Scientist: The starting design is a nanobody against the PH domain of human growth factor receptor-bound protein 7.

Target: FPEIQGFLQLRGSGRKLWKRFFCFLRRSGLYYSTKGTSKDPRHLQYVADVNESNVYVVTQGRKLYGMPTDFGFCVKPNKLRNGHKGLRIFCSEDEQSRTCWLAAFRLFKY

Nanobody: EVQLVESGGGLVQPGGSLTLSCAASGFTGIPHLTAWYRQAPGKKRELVAFIIKSGYTVYMDSVKGRFTISRDNAKNSVYLQMNSLRAEDTAVYYCAALEGLGDPLSWGQGTLVTVSS

In silico complex, binder last:
Amino acid sequence: FPEIQGFLQLRGSGRKLWKRFFCFLRRSGLYYSTKGTSKDPRHLQYVADVNESNVYVVTQGRKLYGMPTDFGFCVKPNKLRNGHKGLRIFCSEDEQSRTCWLAAFRLFKY
Amino acid sequence: EVQLVESGGGLVQPGGSLTLSCAASGFTGIPHLTAWYRQAPGKKRELVAFIIKSGYTVYMDSVKGRFTISRDNAKNSVYLQMNSLRAEDTAVYYCAALEGLGDPLSWGQGTLVTVSS
Repeated sequence: FPEIQGFLQLRGSGRKLWKRFFCFLRRSGLYYSTKGTSKDPRHLQYVADVNESNVYVVTQGRKLYGMPTDFGFCVKPNKLRNGHKGLRIFCSEDEQSRTCWLAAFRLFKY
Repeated sequence: EVQLVESGGGLVQPGGSLTLSCAASGFTGIPHLTAWYRQAPGKKRELVAFIIKSGYTVYMDSVKGRFTISRDNAKNSVYLQMNSLRAEDTAVYYCAALEGLGDPLSWGQGTLVTVSS
């Protein structure tokens, strides 16, 4: 049962390098755990600030990024000045999960 | 014109239950998502729960297991069933909806829930 946390696949370095992480969304931002489902601060990596980032659907992600599913989205920081530098690309298992993540990110801005 | 009207707020004892309603009008179909927010005195507004067009529901940790969001398409209404209420649930509850993903949120005026002995 999804809520504001769950596993997503994240694009790593290189087109074929996708890795699965436990992700969660707080009012302060999007995070993932580097150790299973641990929320210990020592195992957390910060992805993006909710108020200083936007989220978008990724189309053609299989072709463009080697994405393992069709259900991609990206997080783009507002201060990104070099086009795609700093973009973080994710995919979920299905469209419903992607919609929930996009919705949550939008709804936390309010 | 899109309108959201909340109802069902009131005074309830700790451990009690209340059902909030959000009646929608002016949408061209089922909104892409409908959410409940709440704002306690002196605190920032916070998301409580939402339901997306497919019917899938998401709850914040503070209310999971106690609150249920549901939708009645025939009545163009979304509900928040609140059980096992606690003093910290005291707040003005707001309904908000997004007709399409690119649209701004539409907001209701809020309904007050007070949980007190």

How does it sit?

Colleague: It lies along a target helix. Binder residues Leu33, Ala35, Tyr37, Leu47, Phe50 and Leu105 surround the target's Leu107. The CDR2 loop covers target Gln96, Thr99 and Cys100, while the CDR3 backbone hydrogen-bonds to target Arg106. Numbering runs sequentially along each chain, with no antibody scheme. All structures and binding effects here come from computation, not measurement.

Scientist: What happens with binder Ala35 to Tyr? The alanine rests against target Leu107.

Colleague: Predicted affinity decreases sharply, and no reliable pose emerges. The space beside that leucine probably cannot hold a ring.

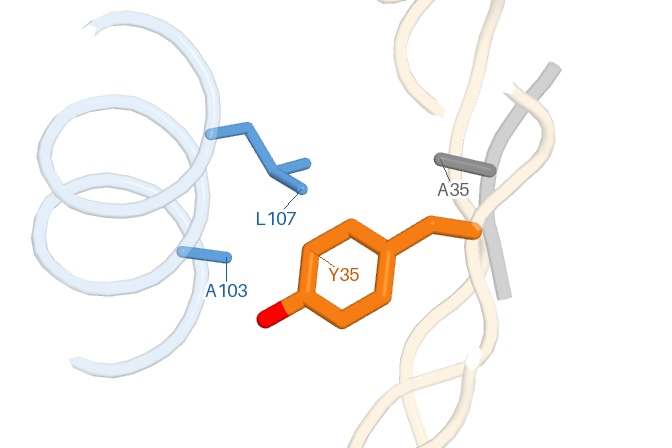
Ala35 to Tyr, with the old side chain gray, the new one orange, and target Ala103 and Leu107 blue. Dashes in these pictures mark polar contacts in a single prediction; the description keeps to bonds found in a majority of the models.

Scientist: And Tyr56 to Arg in CDR2, where the tyrosine touches target Gln96 and Cys100?

Colleague: That is predicted to stabilize the complex, so this candidate becomes the parent sequence for further edits. Arginine keeps the Cys100 contact, and binder Ser54 settles against target Gln96. A flexible, positive side chain may suit this polar end of the helix.

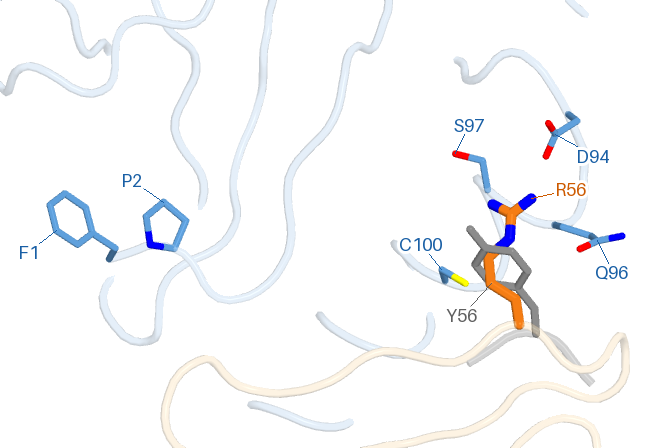
Tyr56 to Arg, with target residues including Asp94, Gln96 and Cys100.

Scientist: His32 in CDR1 has no lasting target contact. What about His32 to Tyr?

Colleague: The modelled interface improves, and the edit is carried forward. Tyrosine reaches target Thr99, and binder Leu98 now meets target Arg106. Replacing histidine may help the neighbouring loops settle.

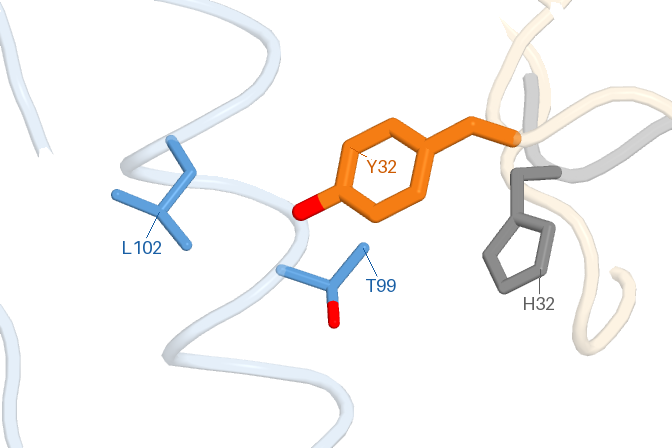
His32 to Tyr, with target Thr99 and Leu102.

Scientist: Ile52 in CDR2 now spans target Gln96, Thr99 and Cys100. How does Ile52 to Val fare?

Colleague: It is predicted to bind more weakly, so isoleucine stays. Valine loses Gln96, and binder Arg45 loses its hydrogen bond to the backbone of target Tyr110. One carbon fewer seems to leave the site underfilled.

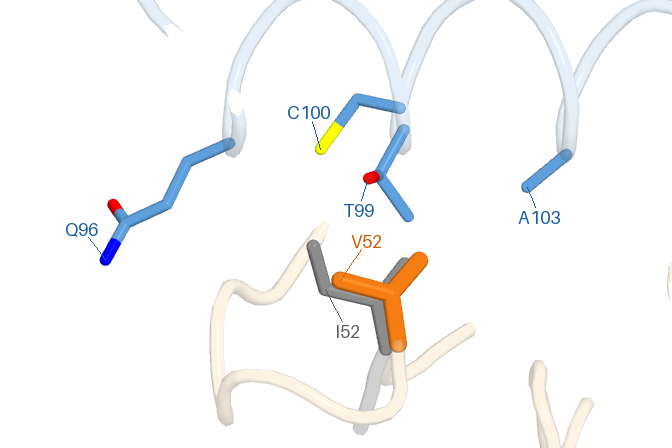
Ile52 to Val, with target Gln96, Thr99, Cys100 and Ala103.

Scientist: What about Phe50 to Tyr? That CDR2 ring lies over target Ala103, Ala104 and Leu107.

Colleague: The edit is predicted to be deleterious and is dropped. Tyrosine hydrogen-bonds to the backbone of target Cys100, but the Ala104 contact and binder Arg45's hydrogen bond disappear. The new bond may not repay the cost of fitting a hydroxyl into a nonpolar patch.

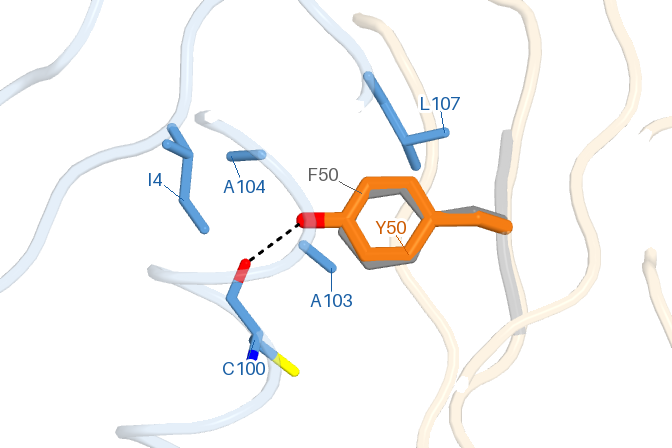
Phe50 to Tyr, with target Ile4, Cys100, Ala103, Ala104 and Leu107.

Scientist: In CDR3, Leu98 leans on target Arg106. What does Leu98 to Ile do?

Colleague: It is predicted to be neutral, and leucine remains. Isoleucine also reaches Arg106. Binder Glu46 and Phe50 gain contacts with target Pro2 and Cys100, respectively, but binder Leu101 loses its packing, and binder Asp61 nears the similarly charged target Glu3. These shifts may cancel.

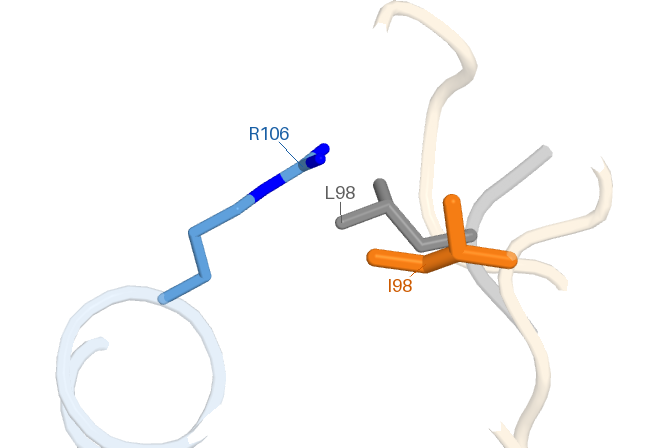
Leu98 to Ile, with target Arg106.

Scientist: And binder Tyr32 to Thr, replacing the ring against target Thr99?

Colleague: Predicted affinity is about the same, so the parent sequence keeps tyrosine. Threonine only grazes Thr99, and binder Leu101 stops packing against target Arg106. The earlier gain apparently does not require a large ring.

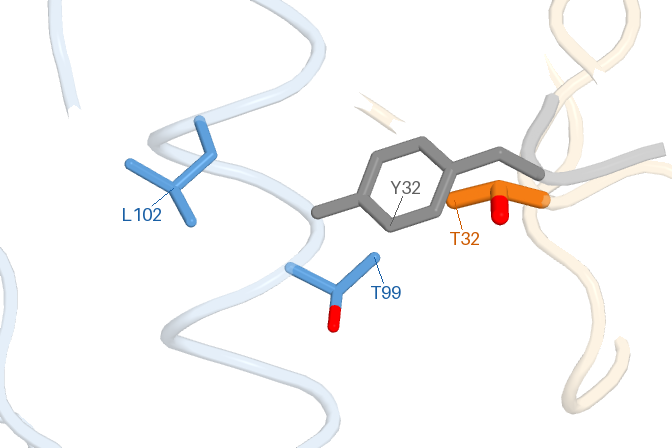
Tyr32 to Thr, with target Thr99 and Leu102.

Scientist: Gly102 in CDR3 just brushes target Arg106. What about Gly102 to Asp?

Colleague: The modelled interface is essentially no better or worse, and glycine stays. Aspartate makes the same marginal contact, without a salt bridge, while binder Arg45's hydrogen bond and Leu101's packing against that arginine lapse. A nearby opposite charge seems insufficient on its own.

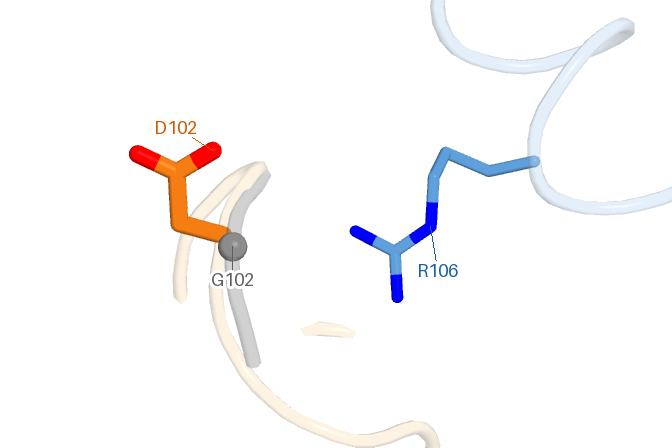
Gly102 to Asp, with target Arg106.

Scientist: And Gly102 to Met, from that same light contact?

Colleague: That is predicted to destabilize the complex greatly, and is not kept. The binder shifts, and methionine finds no stable partner. Binder Ala35, Arg45 and Leu98 lose their respective contacts with target Leu107, Tyr110 and Arg106. A long nonpolar side chain may disturb the loop, though the contacts do not show how.

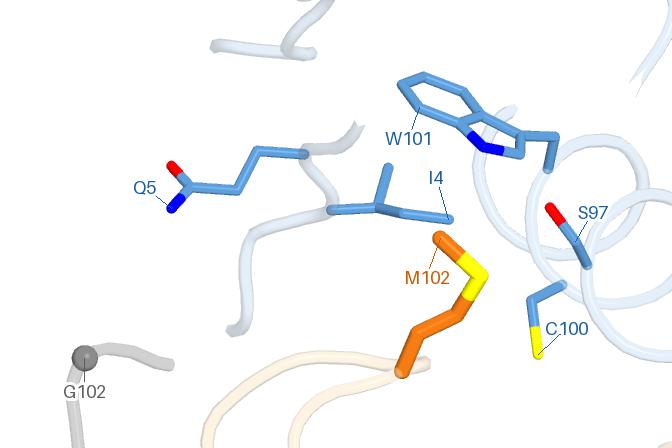
Gly102 to Met, with the old binder laid onto the new pose and target Ile4, Gln5, Ser97, Cys100 and Trp101 drawn.

Scientist: What about binder Ile52 to Met, where isoleucine meets target Gln96, Thr99 and Cys100?

Colleague: The modelled interface deteriorates severely, leaving the parent sequence in place. Methionine touches target Ala103 instead, and binder Ser54, Val58 and Leu101 each lose packing. The longer, unbranched chain probably fits this hollow poorly.

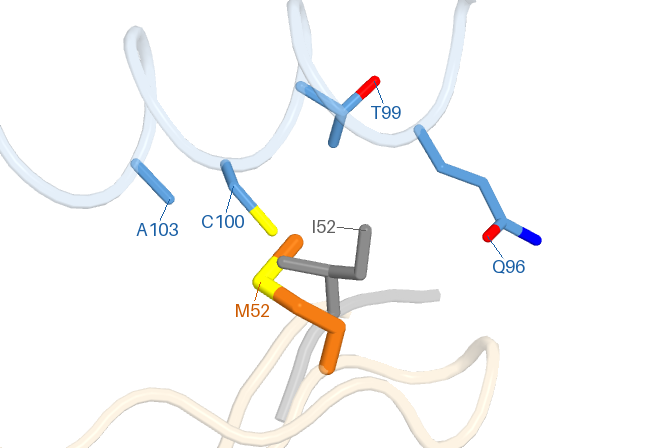
Ile52 to Met, with target Gln96, Thr99, Cys100 and Ala103.

Scientist: Binder Arg56 currently lies against target Gln96 and Cys100. How about Arg56 to Leu?

Colleague: Predicted affinity decreases, so arginine is retained. Leucine touches both residues, but binder Ser54, Val58 and Leu101 again lose packing. Since arginine outperforms both tyrosine and leucine, its charged tip probably matters.

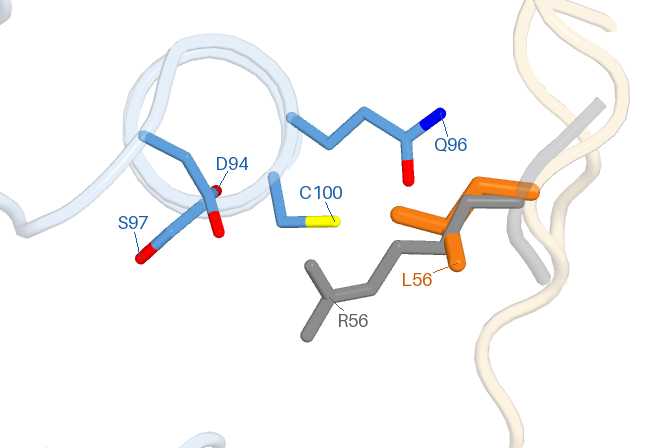
Arg56 to Leu, with target Asp94, Gln96, Ser97 and Cys100.

Scientist: And Leu33 to Val in CDR1, where leucine contacts target Ala103 and Leu107?

Colleague: This candidate is predicted to bind more tightly and becomes the parent sequence. Valine keeps both contacts, binder Tyr32 gains target Ala103, and binder Phe50 gains target Cys100. The shorter side chain may let those rings approach, outweighing a closer encounter between binder Asp61 and target Glu3.

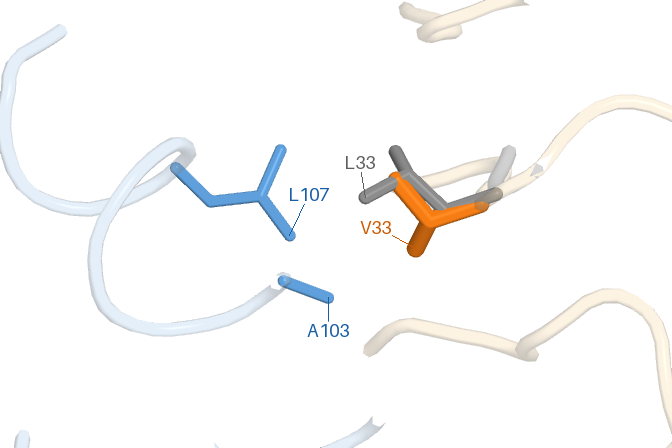
Leu33 to Val, with target Ala103 and Leu107.

Scientist: Leu105 in CDR3 sits against target Tyr110. What does Leu105 to Ile change?

Colleague: Predicted affinity hardly moves, and leucine stays. Isoleucine makes the same contact, suggesting that either branching pattern fits.

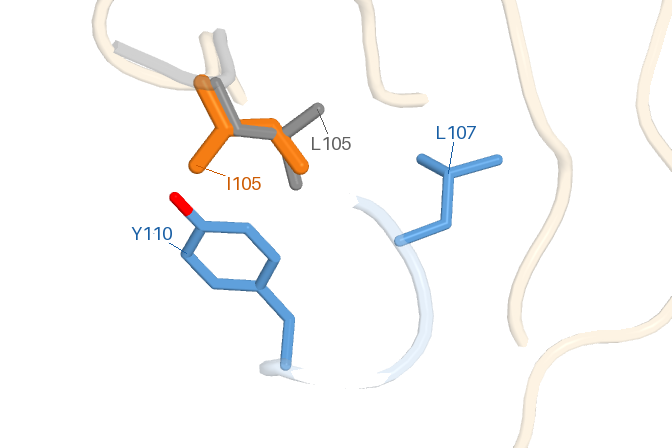
Leu105 to Ile, with target Leu107 and Tyr110.

Scientist: Binder Phe50 now covers target Cys100, Ala103, Ala104 and Leu107. What about Phe50 to Ile?

Colleague: It is predicted to be strongly deleterious and is discarded. The binder can no longer be placed with confidence. The target's small alanines probably leave a space that needs a broad ring.

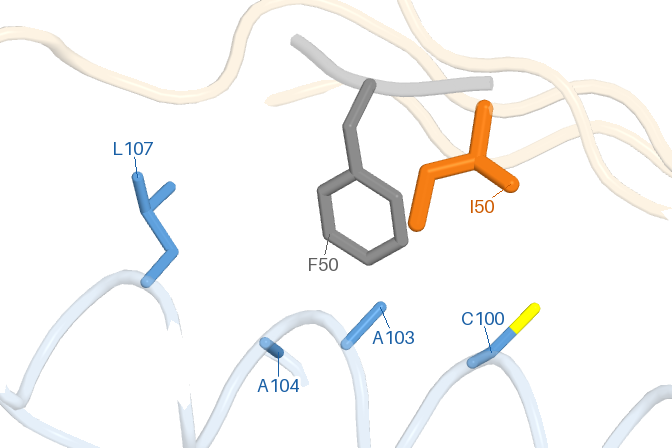
Phe50 to Ile, with target Cys100, Ala103, Ala104 and Leu107.

Scientist: And binder Ile52 to Ser, at the contact with target Gln96, Thr99 and Cys100?

Colleague: The candidate is predicted to bind far more weakly, so isoleucine remains. There is no dependable pose to inspect, but small, polar serine presumably cannot fill the site.

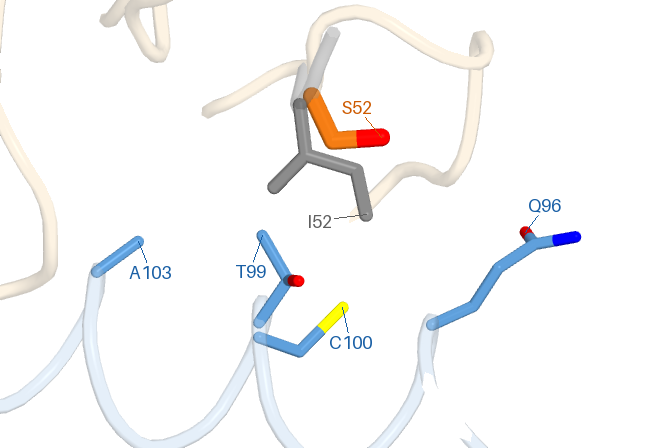
Ile52 to Ser, laid onto the earlier design's pose, with target Gln96, Thr99, Cys100 and Ala103.

Scientist: What about binder Leu98 to Asp, given that leucine touches target Arg106?

Colleague: The modelled interface deteriorates, and the edit is dropped. Aspartate makes no persistent contact. Although binder Leu105 gains target Leu107, binder Tyr32 loses target Ala103, and binder Leu101 loses its backbone hydrogen bond to Arg106. This position seems better suited to nonpolar packing than to charge pairing.

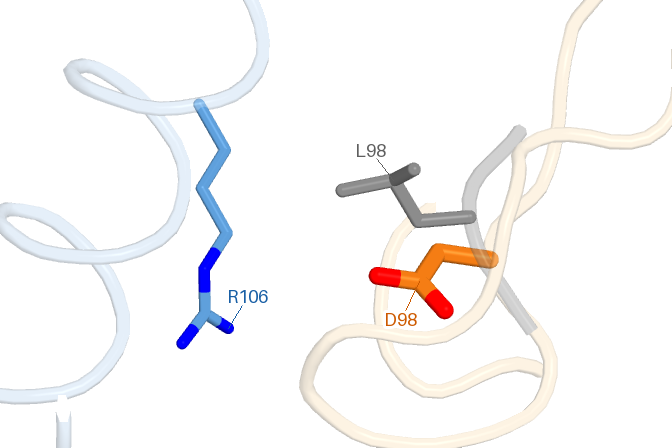
Leu98 to Asp, with target Arg106.

Scientist: Ser54 in CDR2 touches and hydrogen-bonds to target Gln96. How does Ser54 to Gly fare?

Colleague: It is predicted to be neutral, so serine stays. Glycine scarcely reaches Gln96, but the backbone of binder Arg56 gains a hydrogen bond to that glutamine, which may compensate.

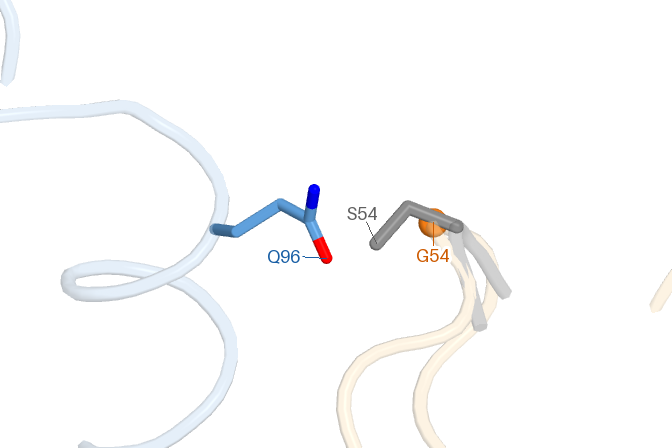
Ser54 to Gly, with target Gln96.

Scientist: Which candidate is best overall?

Colleague: The one combining His32 to Tyr, Leu33 to Val and Tyr56 to Arg: EVQLVESGGGLVQPGGSLTLSCAASGFTGIPYVTAWYRQAPGKKRELVAFIIKSGRTVYMDSVKGRFTISRDNAKNSVYLQMNSLRAEDTAVYYCAALEGLGDPLSWGQGTLVTVSS

It is predicted to bind much more tightly than the start. In its confidently modelled interface, binder Arg56 forms a salt bridge with target Asp94 and a hydrogen bond to target Gln96.

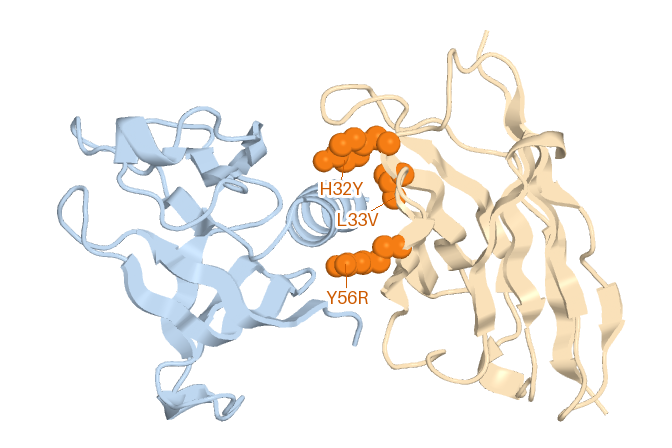
The whole final complex, with the target pale blue, the binder pale orange and side chains that differ from the start as orange spheres.

Scientist: So what does this target want from a binder?

Colleague: The predictions favor a snug nonpolar surface around target Ala103 and Leu107, with compact valine at binder position 33, small alanine at 35 and phenylalanine at 50. Framework residues Tyr37, Arg45, Leu47, Met60 and Trp107 extend the interface over target Leu107, Phe108 and Tyr110, though no edit tests them.

Elsewhere on the binder, they favor isoleucine at 52, arginine at 56 facing target Asp94, and a branched nonpolar residue at 98 beside target Arg106, which the CDR3 backbone also hydrogen-bonds. Binder positions 32, 54 and 105 allow some variation.

They disfavor bulk at 35, adding a hydroxyl or losing the ring at 50, shrinking or lengthening 52, leucine at 56, aspartate at 98 and methionine at 102.